Recognition of a PbsX family regulator by an antibody Fv

The starting design was an antibody Fv, a pair of heavy and light variable domains, modelled against a PbsX family transcriptional regulator from Bacteroidales. All structures were computed, and the effect of each change was judged from those predictions rather than measured.

Target sequence: MNERINEKIKFSVTRWDETAIEEEREQFPVKKAHVEYELTGNLKGKAYVEYLLDYVNENRNDGHLSTANVLGFLVFEGEYKGEKCSFVASEQGLFDKGQLECPGKIIRGTGYFTDKKGQYSYAFEEEESYILLELN

Starting design: VH: QVQLVQSGAEVKKTGSSVKVSCKASGYNFNDLWIHWVRQAPGQALEWMGHFDNQEDETKYNDKFKGRVTLTVDRSMSTAYMELSSLRSEDTAMYYCKTYWDYLSYWGQGTMVTVSS VL: DIVMTQSPDSLAVSLGERATINCKSSQSLNLLFPPGNVLTWYQQKPGQPPKLLIYWADKRLSGVPDRFSGSGSGTDFTLTISSLQAEDVAVYYCQNQYLGRITFGQGTKVEIK

A model of the two together, with the target as the first chain:
């Protein structure tokens, strides 16, 4: 069974805790963020993300317009089509002036994701946030 | 301490122009956006536009397009708002404001009265 | 542009009672990066510039009394004054900032009944 499956998963951010890693360094200050998502749809549950953020241009006048390199791990816990599952994914990308390009790759998981490969991307449509998930 | 100090009140005739200044202190002015907001007597707050010091760019509320000019003098840490072709309905309190790390600071306001 | 609509336009509340002000946006304010609801509440007294009370929909600025609280998400937001004091007589505005643009609600006048 090598069927490709595409899912559009709505989510909301329920937590974003951003802290500096090193306050005294003037060059290349890197920050970290603990982030939590709530997912609804065929993939339903919670995601926990630990990001490292390298702000190339931090816009303190309007944070949506900041530019940062993004690296992180996402852990999902919940259900896929009603069956309990979990997975770990890696994310690497760029946040640039209101746009997020940070694809994720599923590394390993449980339940449905035990031997599944997959990837995802983030999308923002009609003022709602989505994960566009591709399963193989 | 962050402070915004604006120029004094102005009385103008219709058809003329007014230029309001806003001097910032306690900021790194070259990284700061200066927003301009007005309020006619008894009316709501109305955003006019901003000057982006980092990119040297402006953004305007379309309502004021063509009549508002926003500039800065970086050597004096001062922002300017010029409103041309004044009408009686431009009678209002004019504020400069900032937004920096979730803190919002306002100038004291400049009353501009427009009469025929 | 995002349209911000407040209700009511005016509100009379007895001293010590709860005042509730609603703000509705024409589109969701729930953003991904930085995440949250970019909604600000201001208090404005006659002859004064607006004073920031609440940012990110529900975060109270340091020094603002505990009786002020914000709530809501998406398109529906509320400012609550749990026990109205005489000094709380003012006009209250909600505000959104999105990609450098600012939009204000029309204001809600709060008075002592």
């Amino acid at each position: 069974m090598n069927e490709r499956i595409n899912e559009k998963i709505k989510f909301s951010v329920t937590r974003w805790d951003e802290t500096a890693i090193e306050e005294e360094r003037e060059q290349f200050p890197v920050k970290k963020a603990h982030v939590e998502y709530e997912l609804t749809g065929n993939l339903k549950g919670k995601a926990y993300v630990e990001y490292l953020l390298d702000y190339v241009n931090e816009n303190r006048n309007d944070g949506h317009l900041s530019t940062a390199n993004v690296l992180g791990f996402l852990v999902f816990e919940g259900e896929y089509k009603g069956e309990k599952c979990s997975f770990v994914a890696s994310e690497q990308g760029l946040f640039d002036k209101g746009q997020l390009e940070c694809p994720g790759k599923i590394i390993r998981g449980t339940g449905y994701f035990t031997d599944k490969k997959g990837q995802y991307s983030y999308a923002f449509e009609e003022e709602e946030s989505y994960i566009l998930l591709e399963l193989n | 301490q962050v402070q915004l100090v604006q120029s004094g009140a102005e009385v103008k005739k219709t058809g003329s122009s007014v230029k309001v200044s806003c001097k910032a202190s306690g900021y790194n002015f070259n990284d700061l956006w200066i927003h301009w907001v007005r309020q006619a007597p008894g009316q709501a707050l109305e955003w006019m536009g901003h000057f982006d010091n980092q990119e040297d760019e402006t953004k305007y509320n379309d309502k004021f397009k063509g009549r508002v000019t926003l500039t800065v003098d970086r050597s004096m840490s001062t922002a300017y708002m010029e409103l041309s072709s004044l009408r009686s309905e431009d009678t209002a309190m004019y504020y400069c404001k900032t937004y920096w790390d979730y803190l919002s600071y306002w100038g004291q306001g400049t009353m501009v009265t427009v009469s025929s | 542009d995002i349209v911000m609509t407040q209700s009511p336009d005016s509100l009379a509340v007895s001293l010590g009672e709860r005042a509730t002000i609603n703000c509705k946006s024409s589109q969701s304010l729930n953003l991904l990066f930085p995440p949250g609801n970019v909604l600000t509440w201001y208090q404005q007294k006659p002859g004064q510039p607006p004073k920031l009370l609440i940012y990110w929909a529900d975060k109270r600025l340091s020094g603002v009394p505990d009786r002020f609280s914000g709530s809501g998400s998406g398109t529906d937001f509320t400012l609550t004054i749990s026990s109205l004091q005489a000094e709380d007589v003012a006009v209250y505005y909600c505000q959104n900032q999105y990609l450098g643009r600012i939009t204000f609600g029309q204001g809600t006048k709060v008075e002592i009944k």

Residues are numbered sequentially along each chain, not by an antibody convention. The Fv gripped the target loop running from Arg60 to Leu65. Heavy Trp33 and Trp100 lay against it, heavy Asp101 formed a salt bridge with Arg60, and light Gln97, Leu99 and Gly100 hydrogen-bonded to Asn61 or Asp62. The first complementarity-determining loop of the light chain, CDR-L1, reached a hydrophobic strand surface that included target Phe11, Trp16, Tyr51, Phe95 and Leu100. Each step was compared with the parent, the best design up to that point, and only improvements were carried forward.

1. Light Q27E replaced a glutamine that rested against target Glu127. The change was predicted to be neutral and was not kept. It brought two negative charges close together, with no evident benefit or penalty.

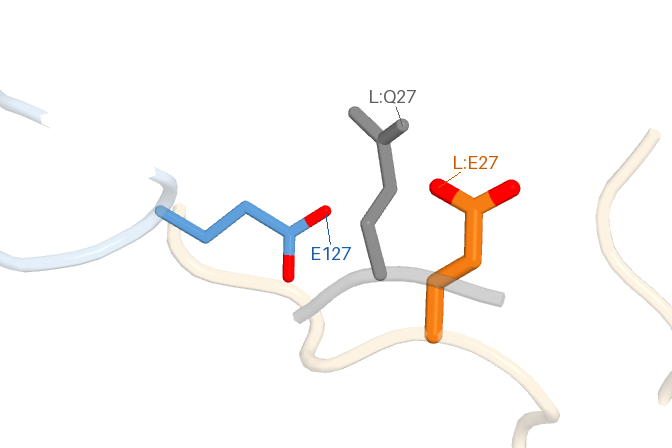
Light Q27E beside target Glu127, with the old side chain gray, the new one orange and the target's residues blue. The close-ups each come from a single predicted structure, whose polar contacts are dashed; some don't hold up in repeat predictions, and the text doesn't count them.

2. Heavy D31I altered a CDR-H1 residue whose backbone hydrogen-bonded to target Asn61. The prediction was neutral, and the parent stood. Isoleucine made the same bond, as might be expected of a contact that does not use the side chain.

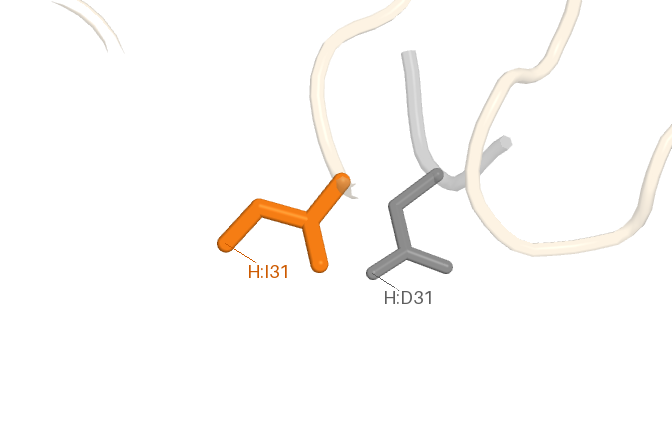
Heavy D31I, with no target residue near enough to be drawn.

3. Light S28R lengthened another residue touching target Glu127. This was predicted to be neutral, so serine stayed. Arginine hydrogen-bonded to the backbone of Glu127 but formed no salt bridge, and the extra bond apparently added little.

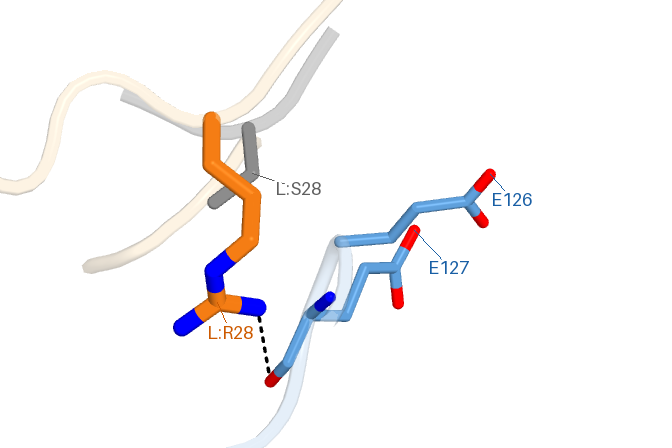
Light S28R with target Glu126 and Glu127, the old binder overlaid on the new pose.

4. Light L32M exchanged the CDR-L1 leucine that contacted target Phe11. With its effect predicted to be neutral, the change was set aside. Methionine met target Phe124 instead, seemingly trading one modest hydrophobic contact for another.

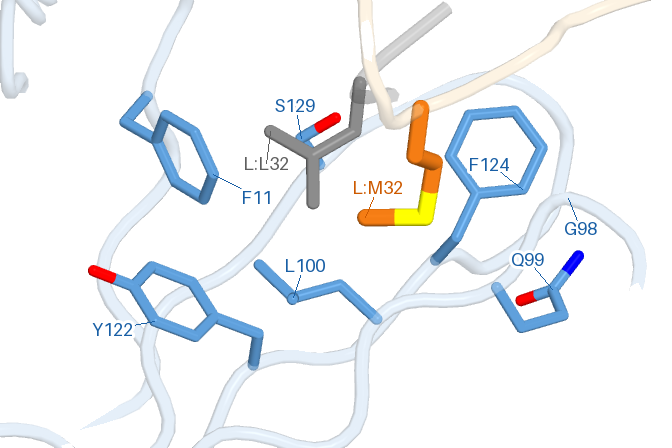
Light L32M among target residues including Phe11, Leu100 and Phe124.

5. Light L32W put tryptophan in place of the same leucine next to target Phe11. It was predicted to be beneficial and entered the parent. The indole nestled among target Trp16, Tyr37, Tyr51, Val70, Phe95, Leu100 and Phe124, hydrogen-bonding to both tyrosines. It probably filled an aromatic pocket that leucine and methionine had only skimmed. Nearby, light Asn30 gained a hydrogen bond to the backbone of target Val13, while light Pro35 lost its contacts with Val13 and Trp16.

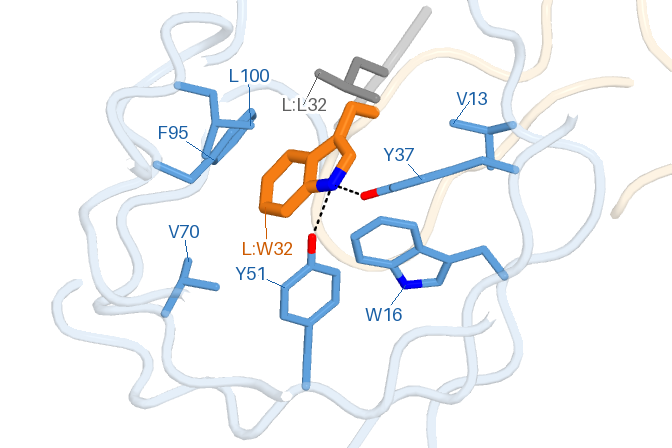
Light L32W with target Val13, Trp16, Tyr37, Tyr51, Val70, Phe95 and Leu100.

6. Heavy Q54P + heavy Y99V + light N37S came together. Heavy Gln54 had grazed target Asn59 and Asn61, heavy Tyr99 had leaned on Asn61, and light Asn37 had no lasting contact. The combination was predicted to be deleterious and was dropped. Valine only brushed the target loop, and neither proline nor serine engaged the target. The pose shifted, parting light Gln27 from target Glu127 and light Asn30 from Val13. That shift may explain the decline, but no single change could be blamed.

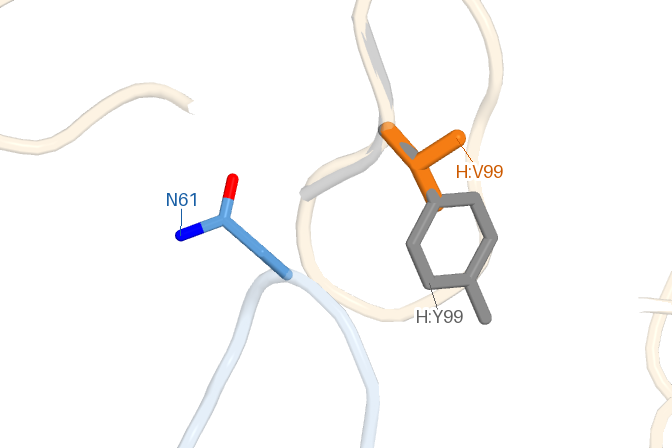
Heavy Y99V near target Asn61, the old binder overlaid on the new pose.

7. Light N30K + F33T + Y98N replaced three contact residues. Asn30 had bonded to target Val13, Phe33 had lain against His64 and Phe95, and Tyr98 had touched His64. A deleterious effect was predicted, leaving the parent as it was. Lysine met target Ser12 instead of Val13, while threonine and asparagine each hydrogen-bonded to His64. The new polar contacts may not have repaid the loss of two aromatic rings and the Val13 bond, although the changes were not separated.

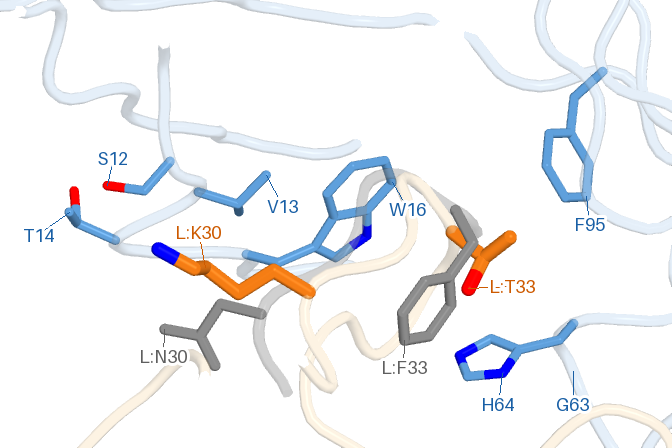
Light F33T and N30K with target residues including Ser12, Val13, His64 and Phe95.

8. Light P34H removed a CDR-L1 proline that sat against target Tyr55 and Phe95. Histidine was predicted to be beneficial and was retained. It contacted target Trp16 and Glu18, and the backbone of light Phe33 gained a hydrogen bond to His64. A polar ring plausibly suited this mixed aromatic and acidic patch, and removing proline may have let the loop settle.

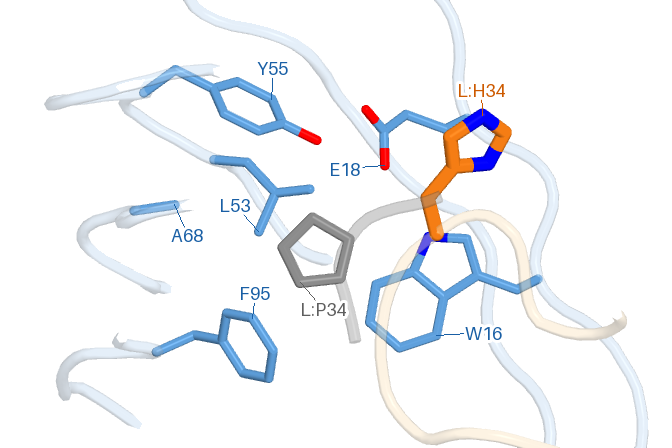
Light P34H with target residues including Trp16, Glu18, Tyr55 and Phe95.

9. Heavy Y99I + light L31R + light N37Q followed. Heavy Tyr99 had contacted target Asn61, light Leu31 had contacted His64, and light Asn37 had made no consistent contact. Together they were predicted to be beneficial, and all three were carried forward. Arginine kept the His64 contact, glutamine grazed Gly63 and His64, and isoleucine only brushed Arg60 and Asn61. These contacts did not explain the gain or single out its source. They did suggest that tyrosine was dispensable at heavy position 99, which both this step and step 6 had made aliphatic.

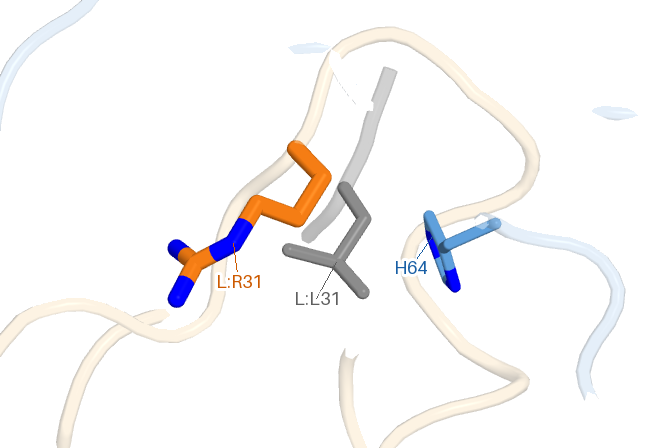
Light L31R beside target His64.

10. Light Y98W enlarged the CDR-L3 aromatic residue lying against target His64. The larger ring was predicted to be deleterious, and tyrosine remained. Tryptophan still touched His64, but light Arg31 no longer did, which hinted at crowding around the histidine.

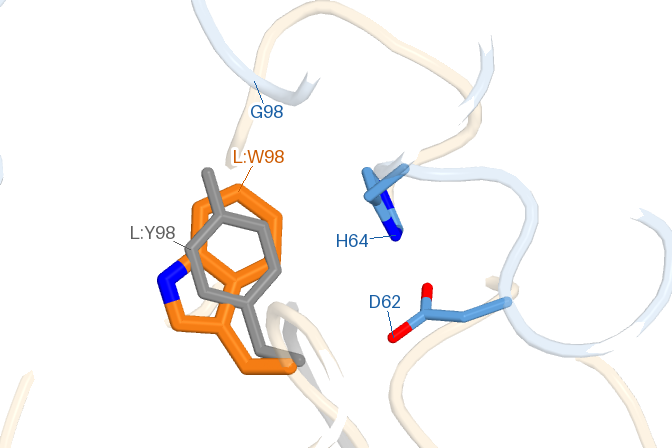
Light Y98W with target Asp62, His64 and Gly98.

11. Light A57T changed a CDR-L2 residue that had no persistent contact with the target. The prediction was beneficial, and threonine joined the parent. It made no steady contact either, but light Trp32 now reached target Phe11 and light Pro35 regained Trp16. An indirect effect on the seating of CDR-L1 was one possible reason.

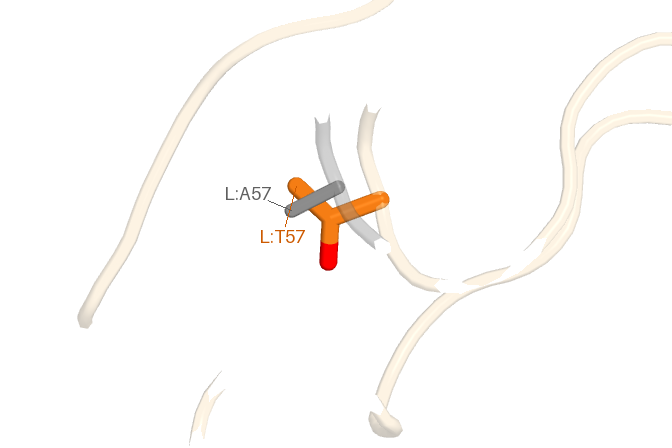
Light A57T, with no target residue close enough to be drawn.

12. Heavy L32D + heavy D101R + light L99V all bordered the target loop. Heavy Leu32 had grazed Asn61, and heavy Asp101 had held Arg60 by a salt bridge and a backbone hydrogen bond. Light Leu99 had touched His64 and Leu65, its backbone bonded to Asp62. The set was predicted to be strongly deleterious and was discarded. The new aspartate still only grazed Asn61, arginine scarcely reached Arg60, and valine kept just the backbone bond. Heavy Trp100 also lost hold of the loop, and light Arg31 lost a salt bridge it had by then formed with target Glu127. Reversing the charge opposite Arg60 was a likely contributor, though it was not tested alone.

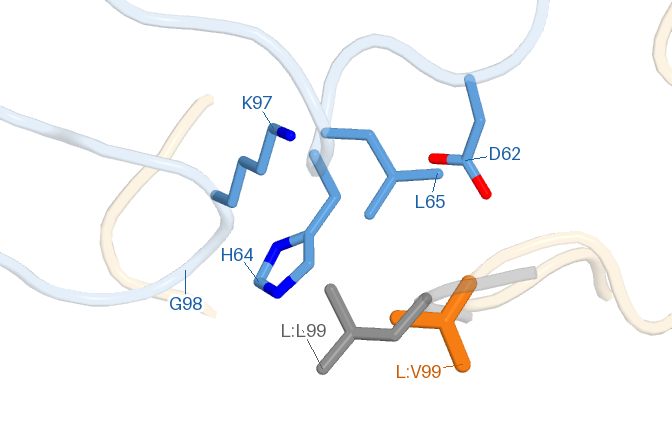
Light L99V with target Asp62, His64, Leu65, Lys97 and Gly98.

13. Heavy D101E + light W32F + light H34F involved both parts of the interface. Heavy Asp101 had paired with target Arg60, light Trp32 had filled the pocket, and light His34 had hydrogen-bonded to Trp16 and Glu18. This combination was predicted to be strongly deleterious, and the parent was kept. Glutamate preserved the Arg60 contacts. Light Phe32, however, reached less of the pocket and lacked the hydrogen bond to target Tyr37. Light Phe34 moved to target Gly63, His64 and Phe95, a spot that light Phe33 had occupied. The rearranged CDR-L1 seemed the likelier cause, though no change was isolated.

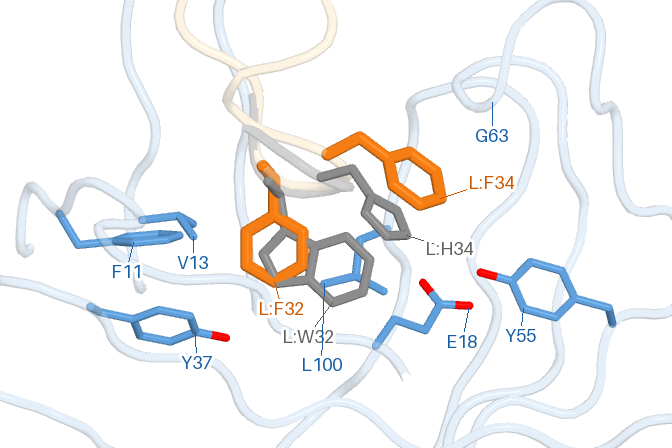
Light W32F and H34F with target residues including Phe11, Glu18, Tyr37, Gly63 and Leu100.

14. Light Y98L substituted a smaller side chain for the tyrosine against target His64. The result was predicted to be neutral, and the change was not adopted. Leucine gave up His64 and only skimmed Asp62. Light Arg31 lost its salt bridge to target Glu127, while the backbone of light Ser28 gained a hydrogen bond there. Taken with step 10, this suggested that the position tolerated less bulk more readily than more.

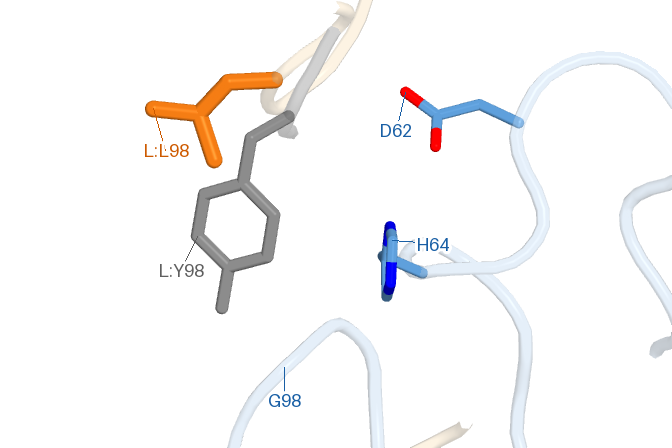
Light Y98L with target Asp62, His64 and Gly98.

The best design was the one reached in step 11, carrying heavy Y99I and light L31R + L32W + P34H + N37Q + A57T. It was predicted to be far better than the start, with a confidently modelled interface.

Final design: VH: QVQLVQSGAEVKKTGSSVKVSCKASGYNFNDLWIHWVRQAPGQALEWMGHFDNQEDETKYNDKFKGRVTLTVDRSMSTAYMELSSLRSEDTAMYYCKTIWDYLSYWGQGTMVTVSS VL: DIVMTQSPDSLAVSLGERATINCKSSQSLNRWFHPGQVLTWYQQKPGQPPKLLIYWTDKRLSGVPDRFSGSGSGTDFTLTISSLQAEDVAVYYCQNQYLGRITFGQGTKVEIK

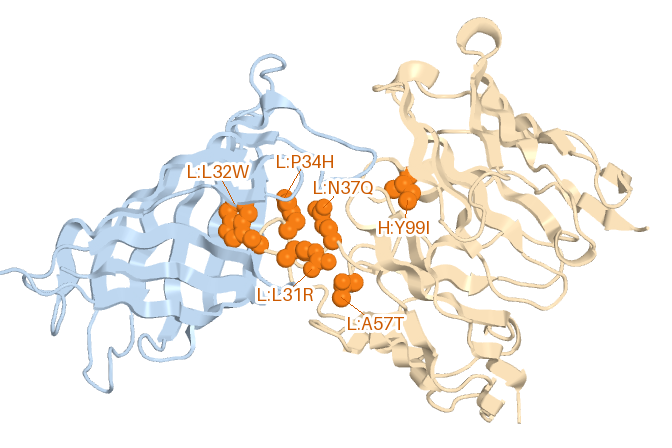
The final complex, with the target pale blue, the binder pale orange and the side chains that differ from the start shown as orange spheres.

The predictions favored a binder that held two parts of this target at once. On the strands, they favored tryptophan at light 32, filling the aromatic pocket and hydrogen-bonding to target Tyr37, and a polar ring, histidine, at light 34 beside target Trp16 and Glu18. On the loop, the best design kept heavy Trp33 and Trp100, an acid at heavy 101 opposite target Arg60, light Phe33 and Leu99 against His64, and hydrogen bonds to Asn61 and Asp62. Threonine at light 57 appeared to help indirectly, and arginine at light 31 came as part of a favorable group. Charge changes at light 27 and 28 offered nothing. The predictions argued against tryptophan at light 98 and, on the weaker evidence of combined changes, against a positive charge facing Arg60, smaller side chains at light 32 and 33, and phenylalanine at light 34.